The target was the LigA subunit of the aromatic-ring opening dioxygenase LigAB, from Alcaligenaceae.

Target sequence: MRETDVTQFLIDITRGQLKQAYAEDSQQVIAASPLSEAMRAAVREQDIAALWLAGVSPMALLYFARLCGWSMERYYACIGEAELTKADQAGSVSEARREPLQKRR

Starting minibinder: SRQLAEDLATFLENNIENPGVPKSALILHLRRVLNDPEFRRTFNIDVPGIPDGNLDRARDALRRSSIPPDIIARLEAAVRRLEQ

Predicted structure:
């Protein structure tokens, strides 16, 4: 139940009993967590896309992104791009996937 | 719980008019929330999974859920704004 464990951890650090401890020493709280090392690394690196693709509850992930200081623009761009990559890999063998999807300011 | 649903409504409301956030990303996120097993368990959402591109089914899921009715009204209003 890796996704459930990660979701609960993100709830605990953003809105639960680990909130203060995480604010004081995030590295210690991550190290003590029951997460796999891959998921610990994703949390350490604020790899929102990896957490999204791992199936983390989207509300828990949104709270985590906000805790990390991400703008809503950055968050929504990140999950949108992750879903485009996933759909491209899962849906078809379409042509080249060079999508310059970044001129958005 | 009630706070989770209220936060979803607030996040949508705050970002529908944000030019840096495409409405397609908000719709994607909303649909993923309504298909999330933990969210569905929390709010007793019993309808089948919501396919891409169909906000009518998202509205039906919201109406049938145990989300507090005042928050359902906010979410439905947000969905209507996403459809413009």
């Amino acid at each position: 139940m890796r996704e459930t464990d990660v979701t609960q951890f993100l709830i605990d650090i953003t809105r639960g009993q680990l909130k203060q401890a995480y604010a004081e020493d995030s590295q210690q709280v991550i190290a003590a967590s029951p997460l796999s090392e891959a998921m610990r690394a994703a949390v350490r690196e604020q790899d929102i896309a990896a957490l999204w693709l791992a199936g983390v509850s989207p509300m828990a992930l949104l709270y985590f992104a906000r805790l990390c200081g991400w703008s809503m623009e950055r968050y929504y761009a990140c999950i949108g791009e992750a879903e485009l990559t996933k759909a491209d890999q899962a849906g078809s063998v379409s042509e080249a996937r060079r999508e310059p999807l970044q001129k958005r300011r | 719980s009630r706070q989770l649903a209220e936060d979803l409504a607030t996040f949508l409301e705050n970002n529908i008019e944000n030019p840096g956030v495409p409405k397609s990303a908000l719709i994607l996120h909303l649909r993923r929330v309504l298909n999330d097993p933990e969210f569905r368990r929390t709010f007793n959402i019993d309808v089948p999974g919501i396919p891409d591109g169909n906000l009518d089914r998202a509205r039906d899921a919201l109406r049938r859920s145990s989300i507090p009715p005042d928050i359902i009204a906010r979410l439905e209003a947000a969905v209507r704004r996403l459809e413009q």

All structures and outcomes here came from prediction, and no affinity was measured.

The first mutant changed binder Leu8 to Trp and Val33 to Phe, and it ranked far below the starting design, which remained the template. Leu8, in helix 1, had touched target Met59, and Val33, in helix 2, had touched target Pro58 and Met59. The mutant could not be placed reliably, perhaps because the larger rings crowded this patch.

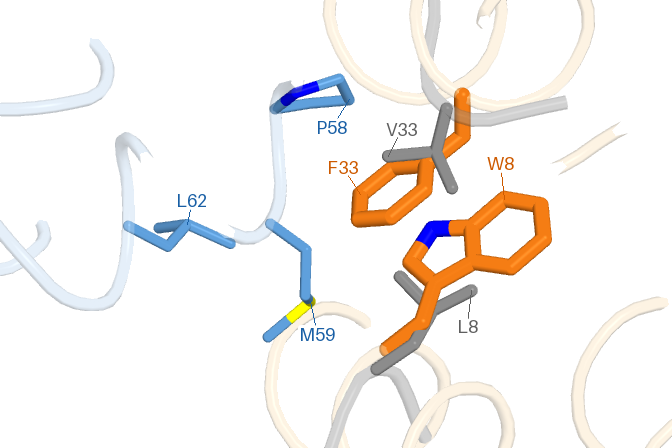
Leu8 to Trp and Val33 to Phe by target Pro58, Met59 and Leu62, with old side chains gray, new ones orange and target residues blue. In every panel, a dashed line is a polar contact in that particular model; a bond that most other predictions lack is treated as absent in the text.

Swapping Leu28 to His and Arg32 to Met, both in helix 2, lowered predicted affinity. Arg32 had hydrogen-bonded to the backbone of target Trp52, rested against Trp52 and Pro58, and formed a salt bridge with Glu83. Uncharged Met kept only a nonpolar contact with Trp52, while His28 just grazed target Glu83, which Leu had leaned on. Either swap could have contributed.

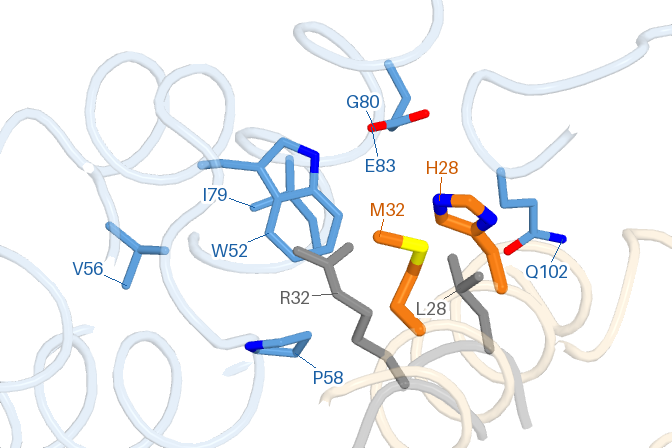
Leu28 to His and Arg32 to Met near target Trp52, Pro58 and Glu83.

Leu8 to Phe with Arg32 to Trp was strongly disfavored by the calculation, which found no dependable binding mode. Trp could not replace Arg's salt bridge to target Glu83, and Phe may have been too bulky beside target Met59.

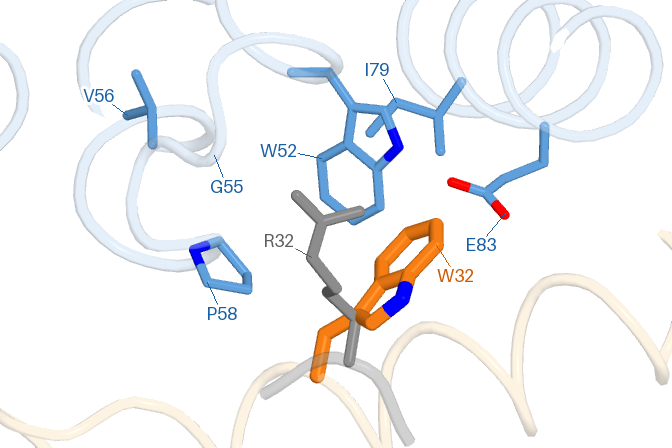
Arg32 to Trp near target Trp52, Pro58 and Glu83.

Asp7 to Met with His29 to Phe ranked much lower, and its placement was uncertain. Asp7, in helix 1, had made a salt bridge with target Arg15 and a hydrogen bond to Tyr63. His29, in helix 2, had nestled among target Trp52, Pro58, Tyr75, Tyr76 and Ile79, hydrogen-bonding to Tyr75. Both replacements removed the polar groups those bonds needed.

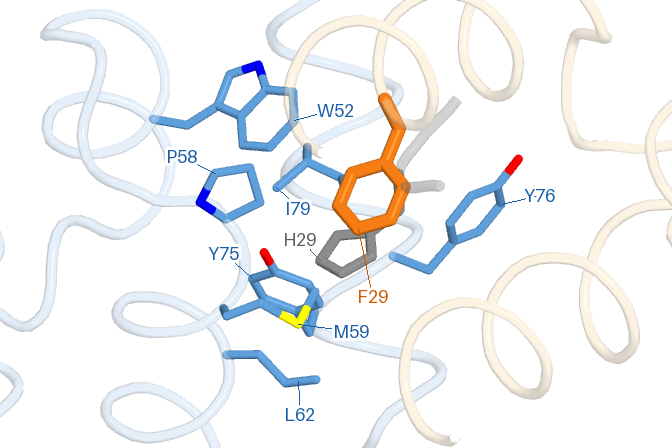
His29 to Phe among target Trp52, Pro58, Tyr75, Tyr76 and Ile79.

With Val21 to Phe and Leu28 to Phe, predicted affinity fell sharply and no convincing complex emerged. Val21, in a binder loop, had lain against target Glu73 and Tyr76, and Leu28 against target Glu83. One or both sites may have lacked room for a ring.

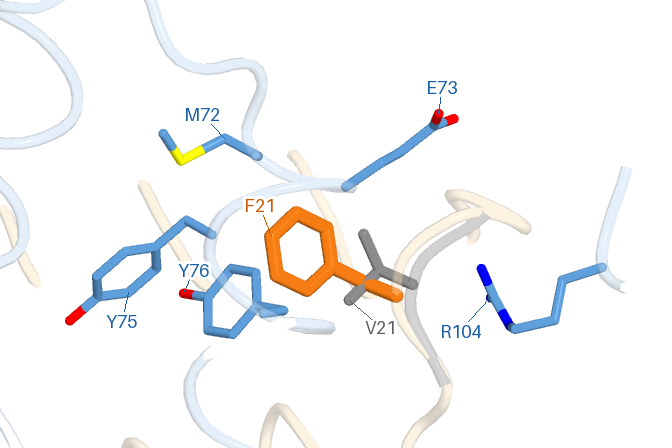
Val21 to Phe near target Glu73 and Tyr76, with the mutant overlaid on the template's pose.

Leu26 to Val, in helix 2, left the ranking essentially unchanged and was not kept. The shorter side chain still reached target Tyr76, and binder Asn15 gained a contact with that residue. Either aliphatic side chain seemed adequate here.

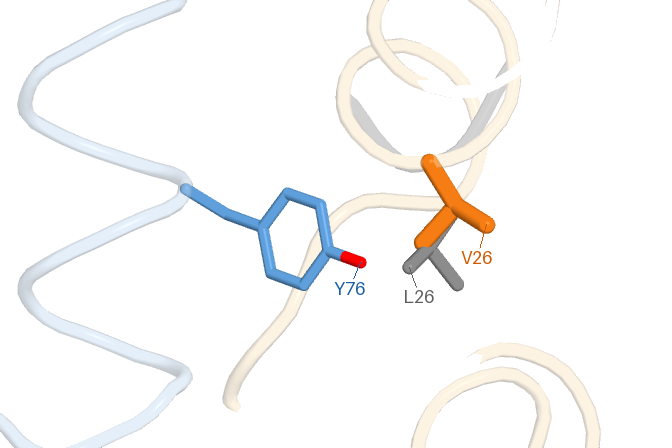
Leu26 to Val beside target Tyr76.

Asp7 to Asn ranked far lower, leaving the binder without a trustworthy position on the target. Asn has nearly the shape of Asp and can still hydrogen-bond, but it carries no charge. This single swap therefore suggested that the salt bridge to target Arg15 was an important anchor.

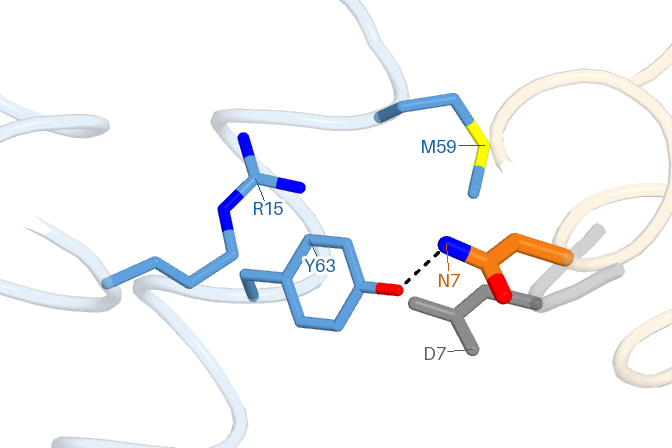
Asp7 to Asn near target Arg15 and Tyr63.

The calculation heavily disfavored His29 to Arg and could not settle on a docked arrangement. Long, charged Arg probably fitted poorly in the largely hydrophobic pocket where compact His had bonded to target Tyr75. The site appeared to need both a small ring and polarity, and the earlier Phe had supplied only a ring.

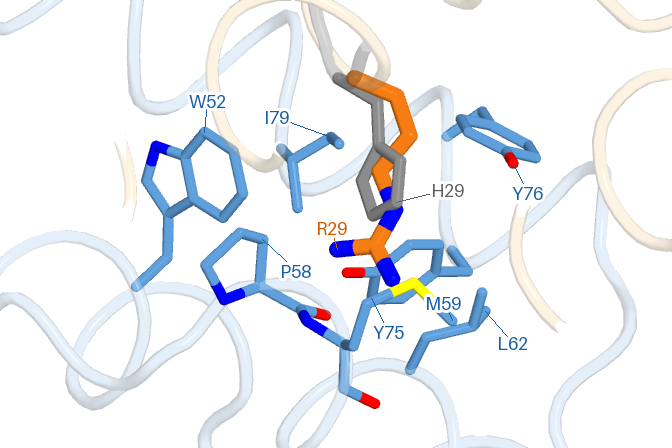
His29 to Arg among target Trp52, Tyr75 and Tyr76, with the mutant overlaid on the template's pose.

Ala25 to Asn, in helix 2, ranked far higher and became the template. Ala had simply touched target Tyr76. Asn kept that contact and added a hydrogen bond to the Tyr76 backbone. The gain likely came from a short amide reaching a polar partner that a methyl group could not use.

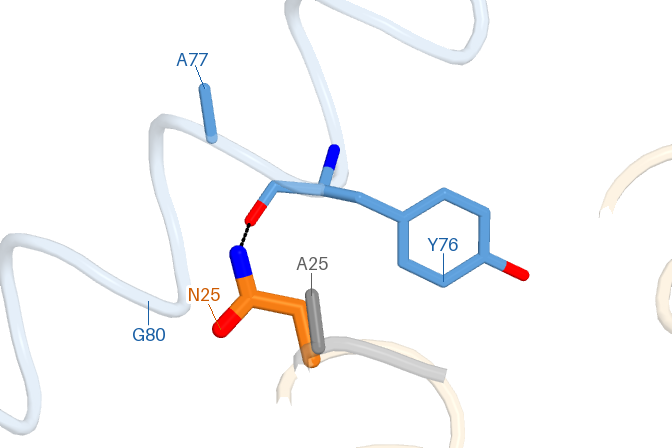
Ala25 to Asn beside target Tyr76, Ala77 and Gly80.

Leu4 to Glu with Asp7 to Ser gave much lower predicted affinity than the new template. Leu4, in helix 1, had covered target Met59 and Tyr63, whereas Glu made no lasting contact. Ser7 only brushed those residues and lost the bonds to target Arg15 and Tyr63. Helix 1 thus gave up hydrophobic and charged contacts together.

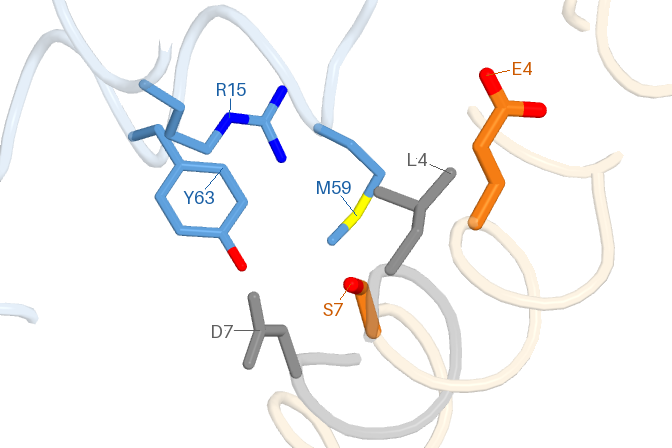
Leu4 to Glu and Asp7 to Ser near target Arg15, Met59 and Tyr63.

Val33 to His ranked much lower. His touched target Trp52 and Pro58 instead of Pro58 and Met59, and binder Arg32 gained a hydrogen bond to the backbone of target Val56. In helix 1, however, Asp7 lost its salt bridge to target Arg15 and its packing against Tyr63, while Leu8 lost target Met59. The larger ring may have shifted how the binder sat.

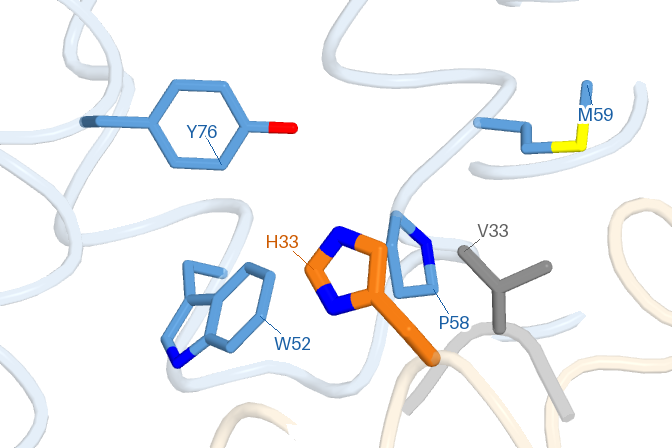
Val33 to His near target Trp52, Pro58 and Met59.

Predicted affinity dropped when Asn15, in helix 1, was swapped to Gln. In the template, Asn touched target Met72 and Tyr76, but Gln reached only Met72. Since the amide was preserved, the extra length seemed to be the drawback.

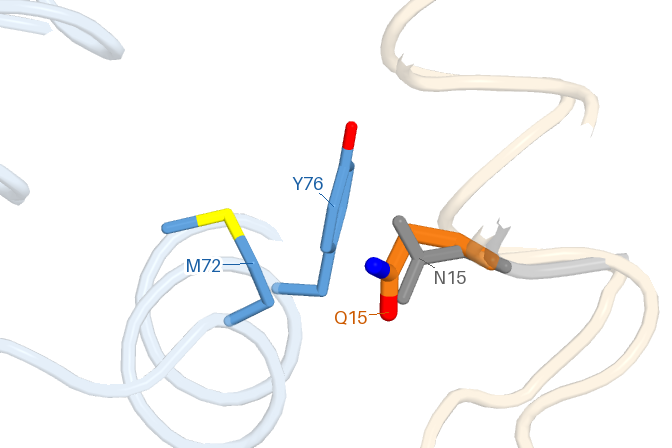
Asn15 to Gln beside target Met72 and Tyr76, with the template overlaid on the mutant's pose.

His29 to Arg with Asp36 to Leu was strongly disfavored, with no reliable complex. Asp36, in a binder loop, had touched target Ser57 and Pro58 and hydrogen-bonded to Ser57, which a Leu side chain cannot do. Arg29 had already ranked far lower alone, so this mutant revealed little about position 36.

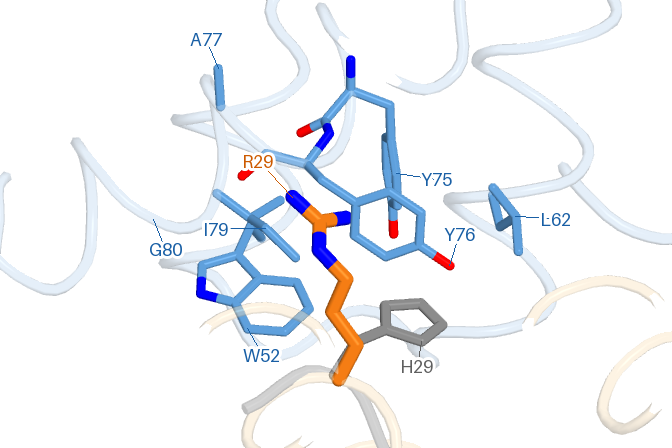
His29 to Arg near target Trp52, Tyr75 and Tyr76, with the mutant overlaid on the template's pose.

Asn15 to Leu with Arg32 to Ile ranked far lower and could not be docked with any certainty. Ile offered neither Arg's hydrogen bond to target Trp52 nor its charge opposite Glu83. The effect of Leu beside target Met72 and Tyr76 could not be separated from that loss.

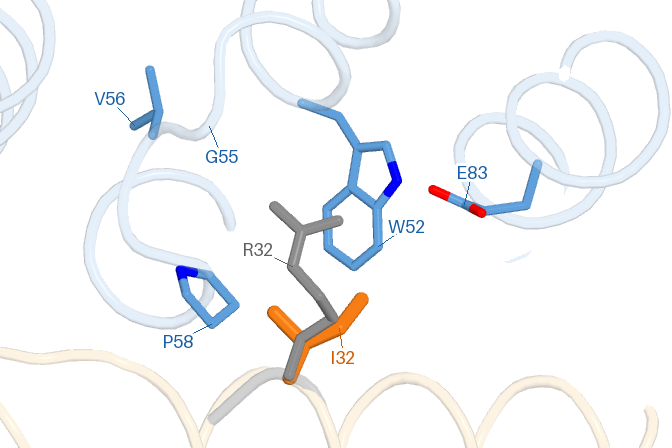
Arg32 to Ile near target Trp52 and Glu83, with the mutant overlaid on the template's pose.

For the loop swaps Asn18 to Tyr and Asp36 to Leu, predicted affinity was much lower and the binding mode was unresolved. Asn18 had hydrogen-bonded to target Glu73, and Asp36 to target Ser57. Both sites may prefer short polar side chains, although neither swap was tested alone.

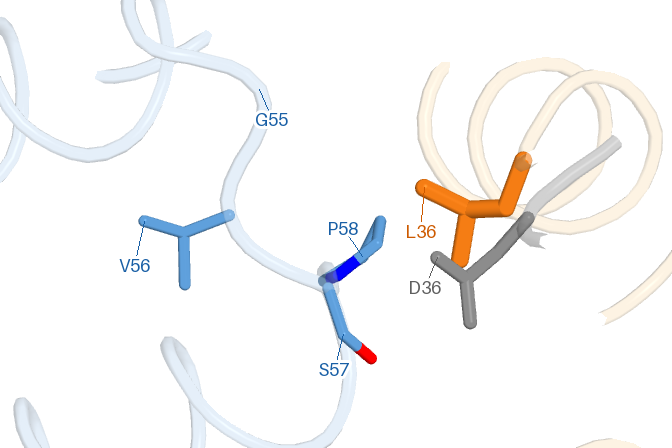
Asp36 to Leu beside target Ser57 and Pro58.

Phe11 to Glu with Pro22 to Ser ranked higher, and both swaps entered the template. Phe11, in helix 1, had lain across target Met59, Leu62 and Tyr63. Glu kept the Leu62 contact and formed a salt bridge with target Arg66, while binder Leu28 gained a contact with target Ile79. Loop position 22 made no persistent target contact as Pro or Ser. The new charge pair was a plausible cause, but Ser22 could have helped by changing the loop's flexibility.

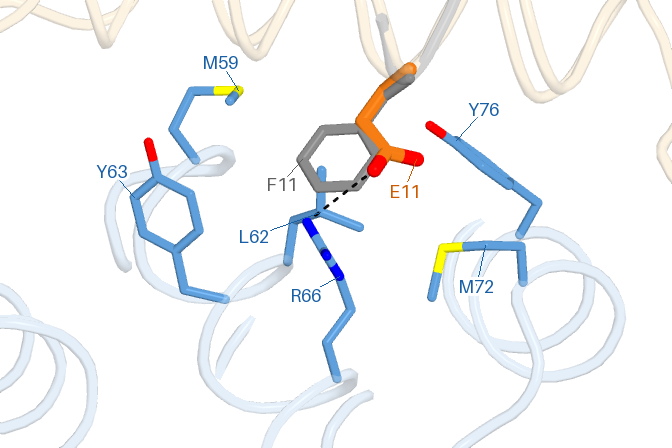
Phe11 to Glu near target Met59, Leu62, Tyr63 and Arg66.

On this template, Val33 to His was disfavored by the calculation. His retained Val's contacts with target Pro58 and Met59, but binder Asp7, Leu8 and Leu28 lost their packing against target Tyr63, Met59 and Ile79, respectively. As before, the ring seemed to be accommodated at the expense of contacts elsewhere.

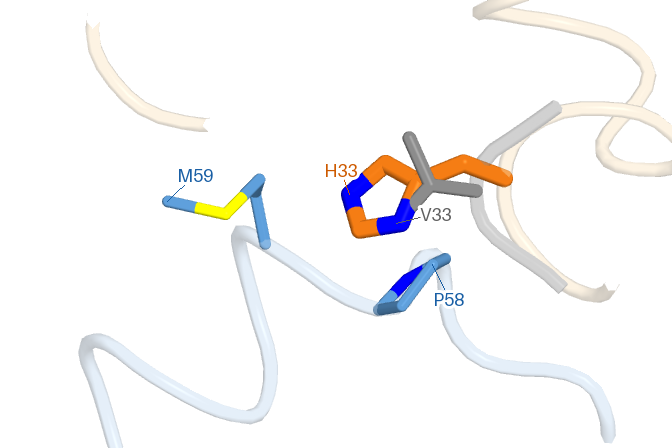
Val33 to His beside target Pro58 and Met59.

The best design carried Ala25 to Asn, Phe11 to Glu and Pro22 to Ser. It ranked far above the start, with a confidently predicted interface.

Final sequence: SRQLAEDLATELENNIENPGVSKSNLILHLRRVLNDPEFRRTFNIDVPGIPDGNLDRARDALRRSSIPPDIIARLEAAVRRLEQ

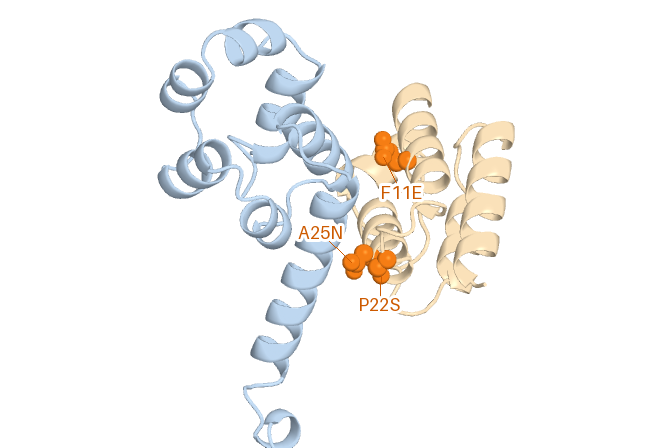
The final complex, with the target pale blue, the binder pale orange and the changed side chains as orange spheres.

Overall, the predictions favored a close hydrophobic fit supported by well-placed polar groups. On binder helix 1, they favored an acid at position 7 for target Arg15 and Tyr63, and short Asn15 beside target Met72 and Tyr76. Glu11 opposite target Arg66 was favored together with Ser22. On helix 2, the preferred residues were Asn25 for the backbone of target Tyr76, His29 for the pocket at target Tyr75, and compact Val33 against target Pro58 and Met59. Position 26 accepted Leu or Val.

Evidence from paired swaps was less direct. It supported keeping binder Arg32 for target Trp52 and Glu83, aliphatic side chains at 4, 8, 21 and 28, and the hydrogen bonds from binder Asn18 and Asp36 to target Glu73 and Ser57. The calculation generally disfavored neutralizing salt bridges, replacing His29, lengthening Asn15, and putting rings where aliphatic side chains already fitted.